The target is the DNA polymerase beta-like N-terminal domain-containing protein from a Dehalococcoidia bacterium.

Target sequence: MVSNKEIAELFDSMASLLEIKGDSIFKIRAYRRAARIIEQLPTPLEQAIKDGVNLMSIPGIGKAISNKIEEMVSTGKVATYERLKGELSPRNL

Starting nanobody (VHH), numbered sequentially along the chain: QVQLVETGGGLVQTGGSLRLSCKASGRTSSLSAVGWFRQAPGKERDFVAKIGLRFGVETYADSVKGRFTISRDNASNMVYLLMNNLKPEDTAVYYCAAKAGRDSDLKRPSDVDYWGQGTQVTVSS

Predicted starting complex, target first:
């Protein structure tokens, strides 16, 4: 079971990694905004997915973000996030 | 029912690196997050970093982003804090901290269910 707070933290963490990388400000802002929206949602996203709700109907939640939410809920991992962590690994000795 | 033991503290020059380790033992299956706080003399314990144990989501204080990396080794019940580009203001006692239950909130001292004993990190000019 994954909570909306955990999903929001994922997007905040992704935004932080993109910031360190110097990636697009638009992508960073989109992830930050999604995190705030998700924290404020009245219903758990896991329940909404189970009920067949189209997550893109939520303002500020586009296709890329919706796909990542569904991936986290269904698999417990988000491939993009795992890649970002791997790319920004500190000097591993 | 959970014991946390930190190692890896010490004295390092500005710009240097240290890796802190936290060994968790006991009823560790109940933990939802592990992280690090630090306390400079005369200050409160401040959040440094945490990792959620179910999903591996890493969260960092703004002051350490890009310099510190939290990681875990599931097989050994170890959580690490790799500290690069250390500054004198990073000087503090560093505490391993853990949260039990479903809630992985571990950003304030009041969120913490288990504390380690602390390890001193000193960064010289």
């Amino acid at each position: 079971m994954v909570s909306n707070k955990e999903i929001a933290e994922l997007f905040d963490s992704m935004a932080s990694l993109l910031e360190i990388k110097g990636d697009s400000i638009f992508k960073i802002r989109a992830y930050r905004r999604a995190a705030r929206i998700i924290e404020q949602l009245p219903t758990p996203l896991e329940q909404a997915i189970k009920d067949g709700v189209n997550l893109m109907s939520i303002p500020g939640i586009g296709k890329a973000i919706s796909n990542k939410i569904e991936e986290m809920v269904s698999t417990g991992k988000v491939a993009t996030y795992e890649r970002l962590k791997g790319e920004l690994s500190p000097r591993n000795l | 029912q959970v014991q946390l033991v930190e190692t890896g503290g010490g004295l390092v020059q500005t710009g240097g690196s240290l890796r802190l380790s936290c060994k968790a033992s006991g009823r560790t299956s109940s933990l939802s997050a592990v992280g690090w706080f630090r306390q400079a003399p005369g200050k409160e314990r401040d959040f440094v970093a945490k990792i959620g144990l179910r999903f591996g989501v890493e969260t960092y204080a703004d002051s350490v982003k890009g310099r510190f990396t939290i990681s875990r080794d599931n097989a050994s019940n170890m959580v690490y804090l790799l500290m690069n580009n250390l500054k004198p203001e990073d000087t503090a006692v560093y505490y391993c901290a853990a949260k039990a239950g479903r809630d992985s909130d571990l950003k304030r001292p009041s969120d913490v269910d288990y504390w380690g004993q602390g390890t001193q990190v000193t960064v010289s000019s």

All structures and binding changes here came from a model's predictions, not from measurements.

The first trial made p.Arg102Leu in the binder's CDR3, where the arginine only grazed target Glu6. The predicted effect was negative, and the starting design remained the current lead. Leucine grazed Glu6 too, so the contacts offered no explanation, though a positive charge may have helped near that acidic residue.

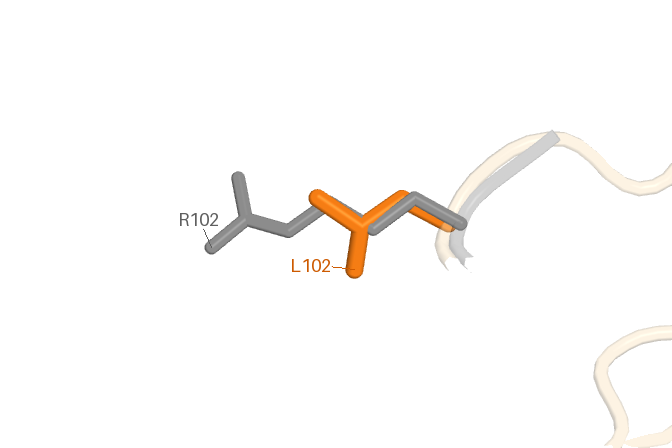
Close-up of p.Arg102Leu, with the old side chain gray and the new one orange; target residues, blue in these views, are too distant to appear here. The close-ups each come from a single predicted structure, whose polar contacts are dashed; some don't hold up in repeat predictions, and the text doesn't count them.

Trial 2 combined p.Asp103Ser + p.Asp105Ser in CDR3. Asp103 had no stable partner, while Asp105 lay against target Lys5 and formed a salt bridge with it, close to the like-charged Glu9. The pair was expected to reduce affinity sharply, and the binder could no longer be placed reliably. Losing the bridge probably contributed, but the substitutions could not be separated.

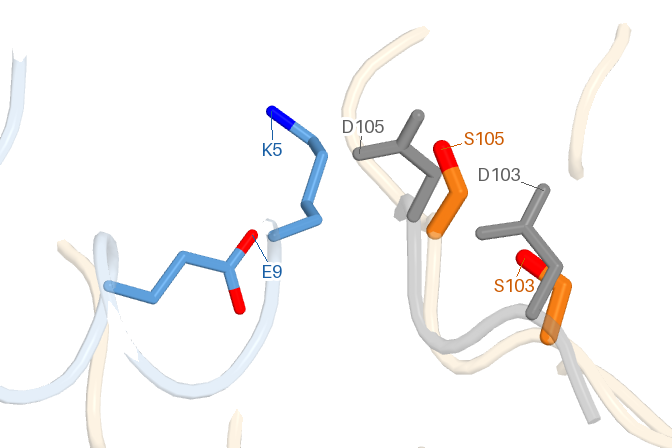
p.Asp103Ser + p.Asp105Ser with target Lys5 and Glu9.

Trial 3 made p.Val57Trp in CDR2, where valine rested against Glu9 and Leu10 on a target helix. The result was a large predicted loss, with no dependable binding arrangement. The indole ring was probably too bulky for the space.

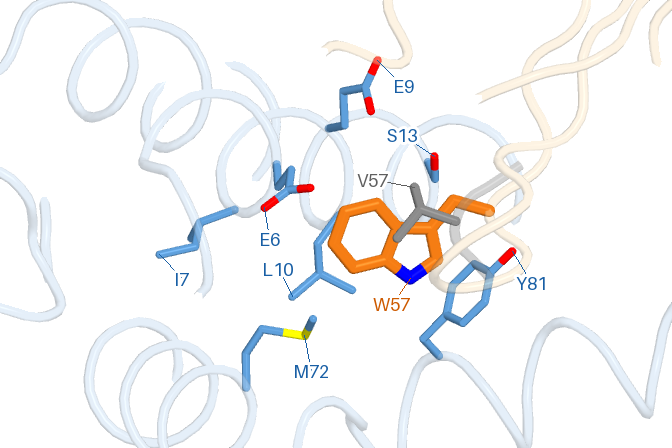
p.Val57Trp among target residues including Glu9, Leu10, Met72 and Tyr81.

In trial 4, p.Asp105His replaced the binder's salt-bridge partner for target Lys5. This was computed to be unfavorable. Histidine only brushed Lys5 and Glu9, and binder Glu58 stopped packing against target Lys85. The attraction to Lys5 apparently outweighed any repulsion from Glu9.

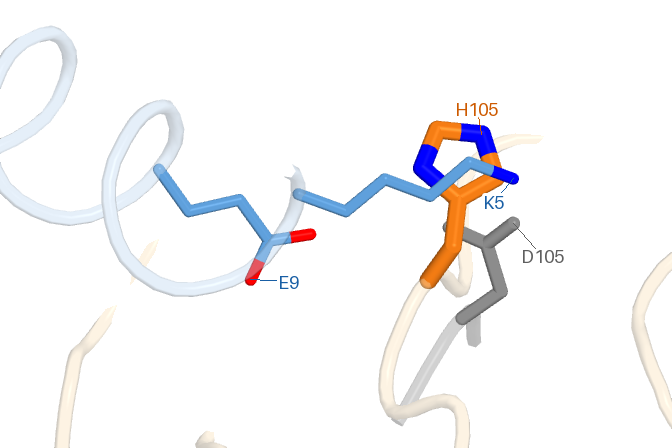
p.Asp105His with target Lys5 and Glu9.

Trial 5 paired p.Ser104Gly + p.Asp105Gly, removing a serine that skimmed target Glu6 and Glu9 along with the aspartate that bridged to Lys5. A predicted loss followed. Both glycines made only glancing contacts, although binder Glu58 gained a salt bridge to target Lys85. The missing Lys5 bridge or a floppier loop could have been responsible.

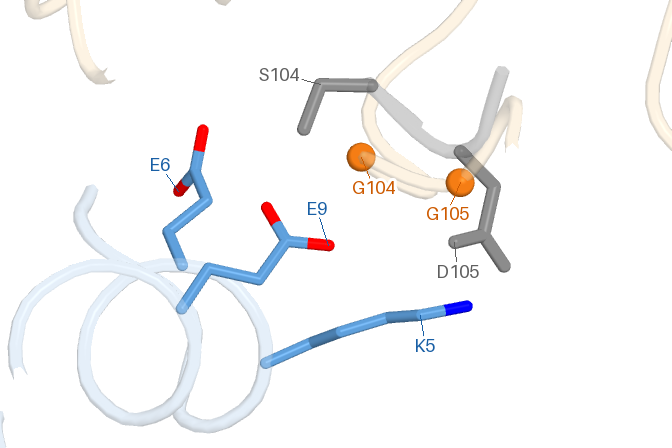
p.Ser104Gly + p.Asp105Gly with target Lys5, Glu6 and Glu9.

Trial 6 introduced p.Val57Ile at the CDR2 position resting on target Glu9 and Leu10. It was expected to enhance affinity and became the current lead. Isoleucine kept the same partners, and its extra carbon probably filled the space more snugly without tryptophan's bulk.

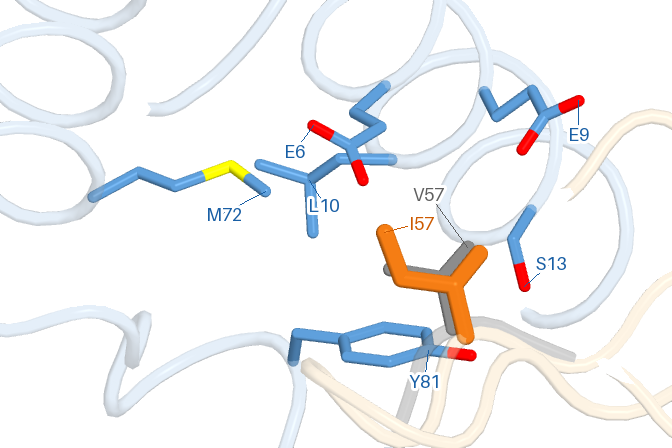
p.Val57Ile among target residues including Glu9, Leu10, Met72 and Tyr81.

Trial 7 made p.Lys99Arg at a CDR3 position without lasting target contact. The predicted effect was neutral, so the substitution was not kept. Arginine preserved the charge and likewise found no partner.

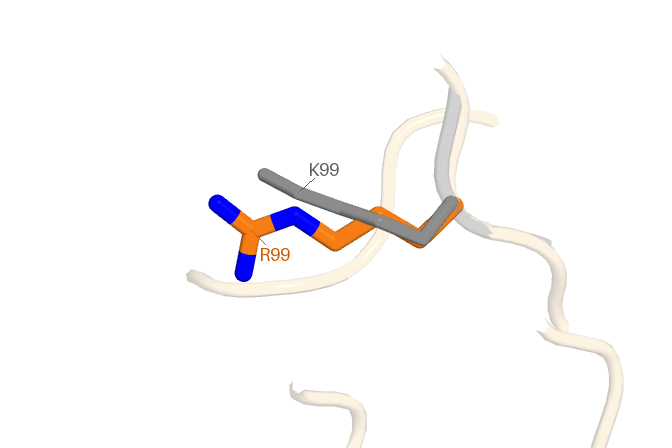
p.Lys99Arg, with no target residue near enough to draw.

In trial 8, p.Arg54Leu replaced a CDR2 arginine that hydrogen-bonded to the backbone of target Met1 and formed a salt bridge with Glu6. It was computed to be strongly unfavorable. Leucine made no consistent contact, and a new bridge from binder Glu58 to target Lys85 did not compensate. This spot seemed to need a long side chain able to donate hydrogen bonds.

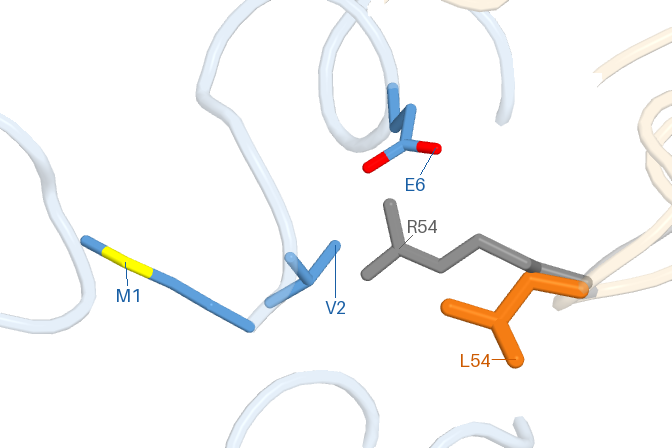
p.Arg54Leu with target Met1, Val2 and Glu6.

Trial 9 combined p.Ile57Val + p.Asp105Glu, altering the residue against target Glu9 and Leu10 and the one bridging to Lys5. The predicted loss was large. Valine kept its partners and glutamate kept the bridge, still near Glu9, but binder framework residue Lys65 stopped packing on target Ser16. Undoing the gain of trial 6 probably explained part of the loss, and the longer acid may have added to it.

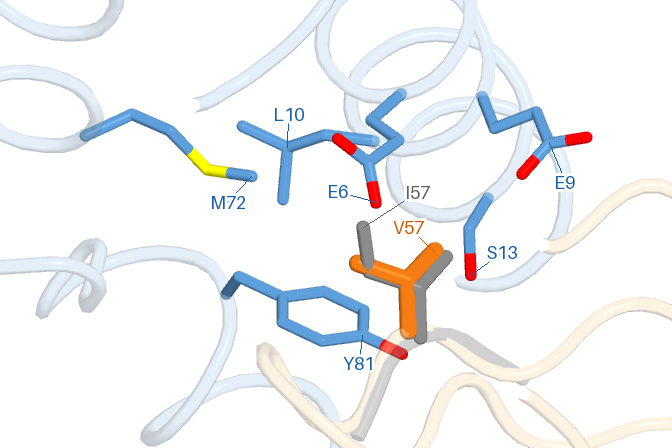
p.Ile57Val among target residues including Glu9, Leu10, Met72 and Tyr81.

Trial 10 made p.Ser104Thr + p.Asp111Glu in CDR3. Ser104 lightly touched target Glu6 and Glu9, and Asp111 had no regular partner. The predicted effect was positive, and both substitutions entered the current lead. Thr104 made the same faint contacts and Glu111 stayed off the interface, so the gain had no evident cause and could not be assigned to either.

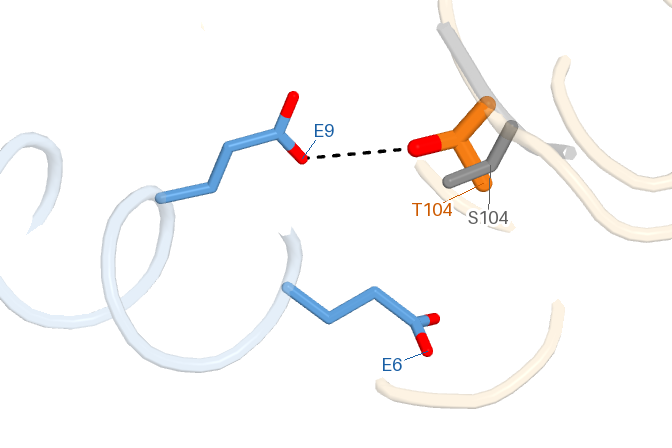
p.Ser104Thr with target Glu6 and Glu9.

Trial 11 made p.Glu58Leu in CDR2. The glutamate hydrogen-bonded through its backbone to target Ser13 and Tyr81 and lay against Lys85. A predicted gain made this variant the current lead. Leucine retained those contacts; elsewhere, binder Lys65 began packing on target Ile20, while binder Asp105 lost its packing on Lys5 but kept the bridge. Backbone bonds do not require a particular side chain, and a nonpolar one may have better suited the hydrocarbon stem of Lys85.

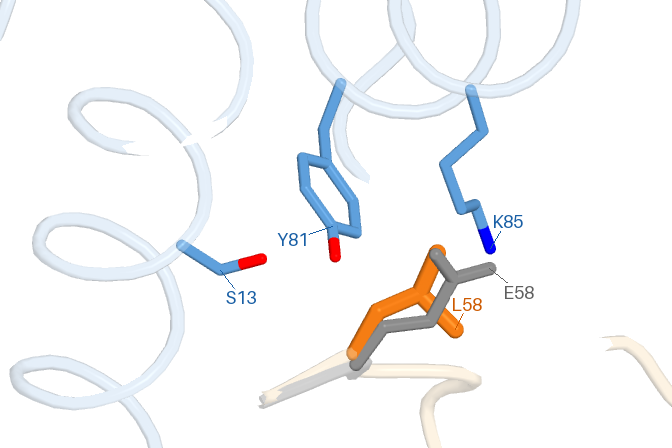
p.Glu58Leu with target Ser13, Tyr81 and Lys85.

Trial 12 joined p.Ile57Ser + p.Thr104Arg. Ile57 sat against target Glu9 and Leu10, and in the current lead Thr104 now hydrogen-bonded to Glu9. The pair was expected to reduce affinity greatly, and no reliable complex emerged. Serine presumably gave up nonpolar packing and arginine may have crowded the site, but neither was tested alone.

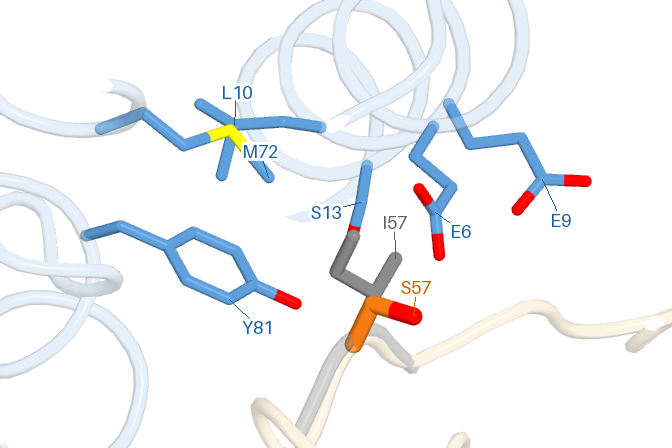
p.Ile57Ser, laid onto the earlier design's pose, with target residues including Glu9, Leu10 and Met72.

In trial 13, p.Phe55Ser replaced a CDR2 ring nestled against target Val2, Glu6, Met72 and Gly76. The change was computed to be unfavorable. Serine made only fleeting contact with target Met72, Lys77, Glu82 and Lys85, and was probably too small and polar to cover the largely nonpolar patch.

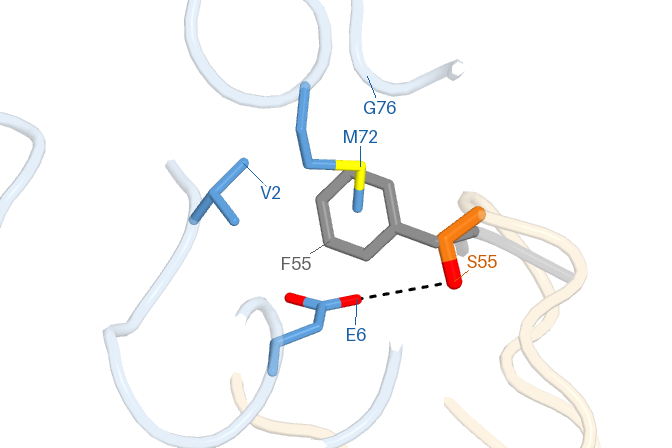
p.Phe55Ser with target Val2, Glu6, Met72 and Gly76.

Trial 14 made p.Leu58Ile, at the residue backbone-bonded to target Ser13 and Tyr81 and lying against Lys85. Predicted affinity was essentially unchanged, and leucine stayed. Isoleucine reproduced those contacts, suggesting that the exact branching mattered little.

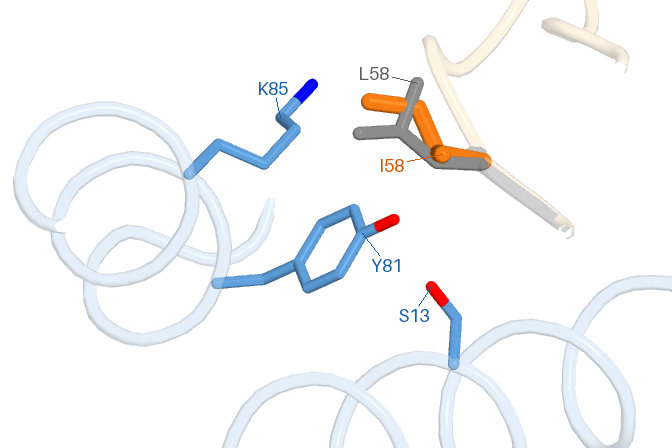
p.Leu58Ile with target Ser13, Tyr81 and Lys85.

Trial 15 combined p.Gly56Pro + p.Thr104Gly. The backbone of Gly56 in CDR2 hydrogen-bonded to target Lys85, and Thr104 bonded to Glu9. The predicted effect was strongly negative. Pro56 kept the backbone bond, while Gly104 lost the Glu9 bond and merely brushed target Lys5, against which binder Asp105 packed again. The missing hydroxyl, strain from proline's restricted backbone, or both could have been the cause.

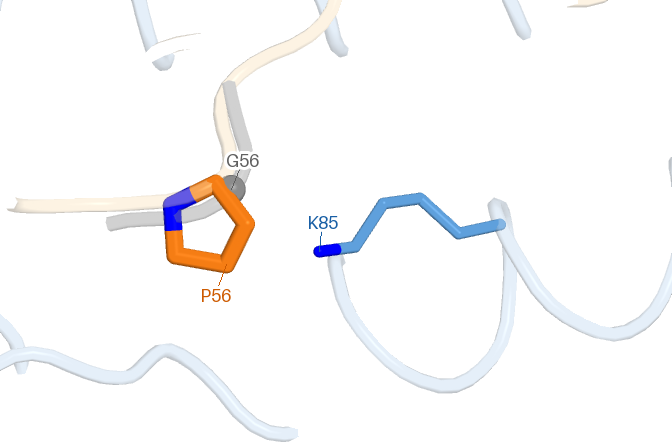
p.Gly56Pro with target Lys85.

Trial 16 paired p.Arg54Phe + p.Leu58Glu. Arg54 by now held only the backbone of target Met1, while Leu58 kept its contacts with Ser13, Tyr81 and Lys85. The outcome was a large predicted loss, with no trustworthy placement of the binder. Both substitutions probably contributed, since phenylalanine cannot supply arginine's hydrogen bond and glutamate reversed the gain of trial 11.

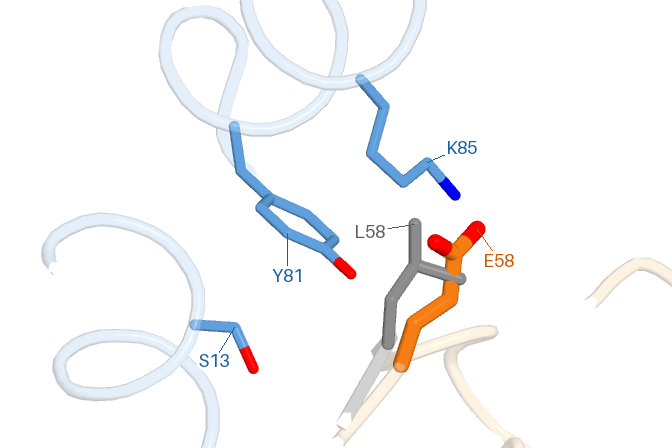
p.Leu58Glu with target Ser13, Tyr81 and Lys85.

The best design overall came from trial 11 and carried p.Val57Ile + p.Glu58Leu + p.Ser104Thr + p.Asp111Glu. Its interface was modelled with confidence, and it was expected to enhance affinity greatly over the start.

Final sequence: QVQLVETGGGLVQTGGSLRLSCKASGRTSSLSAVGWFRQAPGKERDFVAKIGLRFGILTYADSVKGRFTISRDNASNMVYLLMNNLKPEDTAVYYCAAKAGRDTDLKRPSEVDYWGQGTQVTVSS

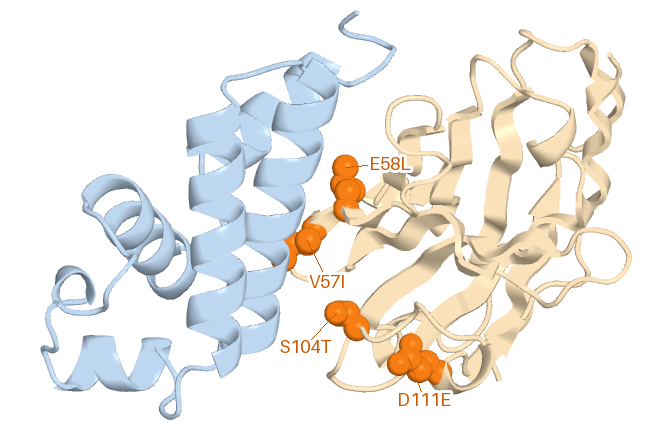
The whole final complex, with the target pale blue, the binder pale orange and the side chains that differ from the start as orange spheres.

The predictions favored an interface carried mainly by the binder's CDR2. They preferred arginine at 54 to reach target Met1, phenylalanine at 55 to cover Val2 and Met72, isoleucine at 57 against Glu9 and Leu10, and leucine or isoleucine at 58 beside Lys85. In CDR3 they favored aspartate at 105 to pair with target Lys5, and arginine over leucine at 102. Thr104, bonded to target Glu9, and Gly56, bonded to Lys85, seemed worth keeping, though neither was varied alone. Binder Lys50 bridged to target Glu9, and framework residues Lys65 and Leu82 rested on target Ser16/Ile20 and Pro90 respectively, but their importance went untested.

The predictions argued against a nonpolar side chain at binder position 54, a small polar one at 55, a bulky ring at 57, an acid at 58 and loss of the charge at 105. Overall, they favored modest refinements of nonpolar fit that preserved the surrounding polar anchors.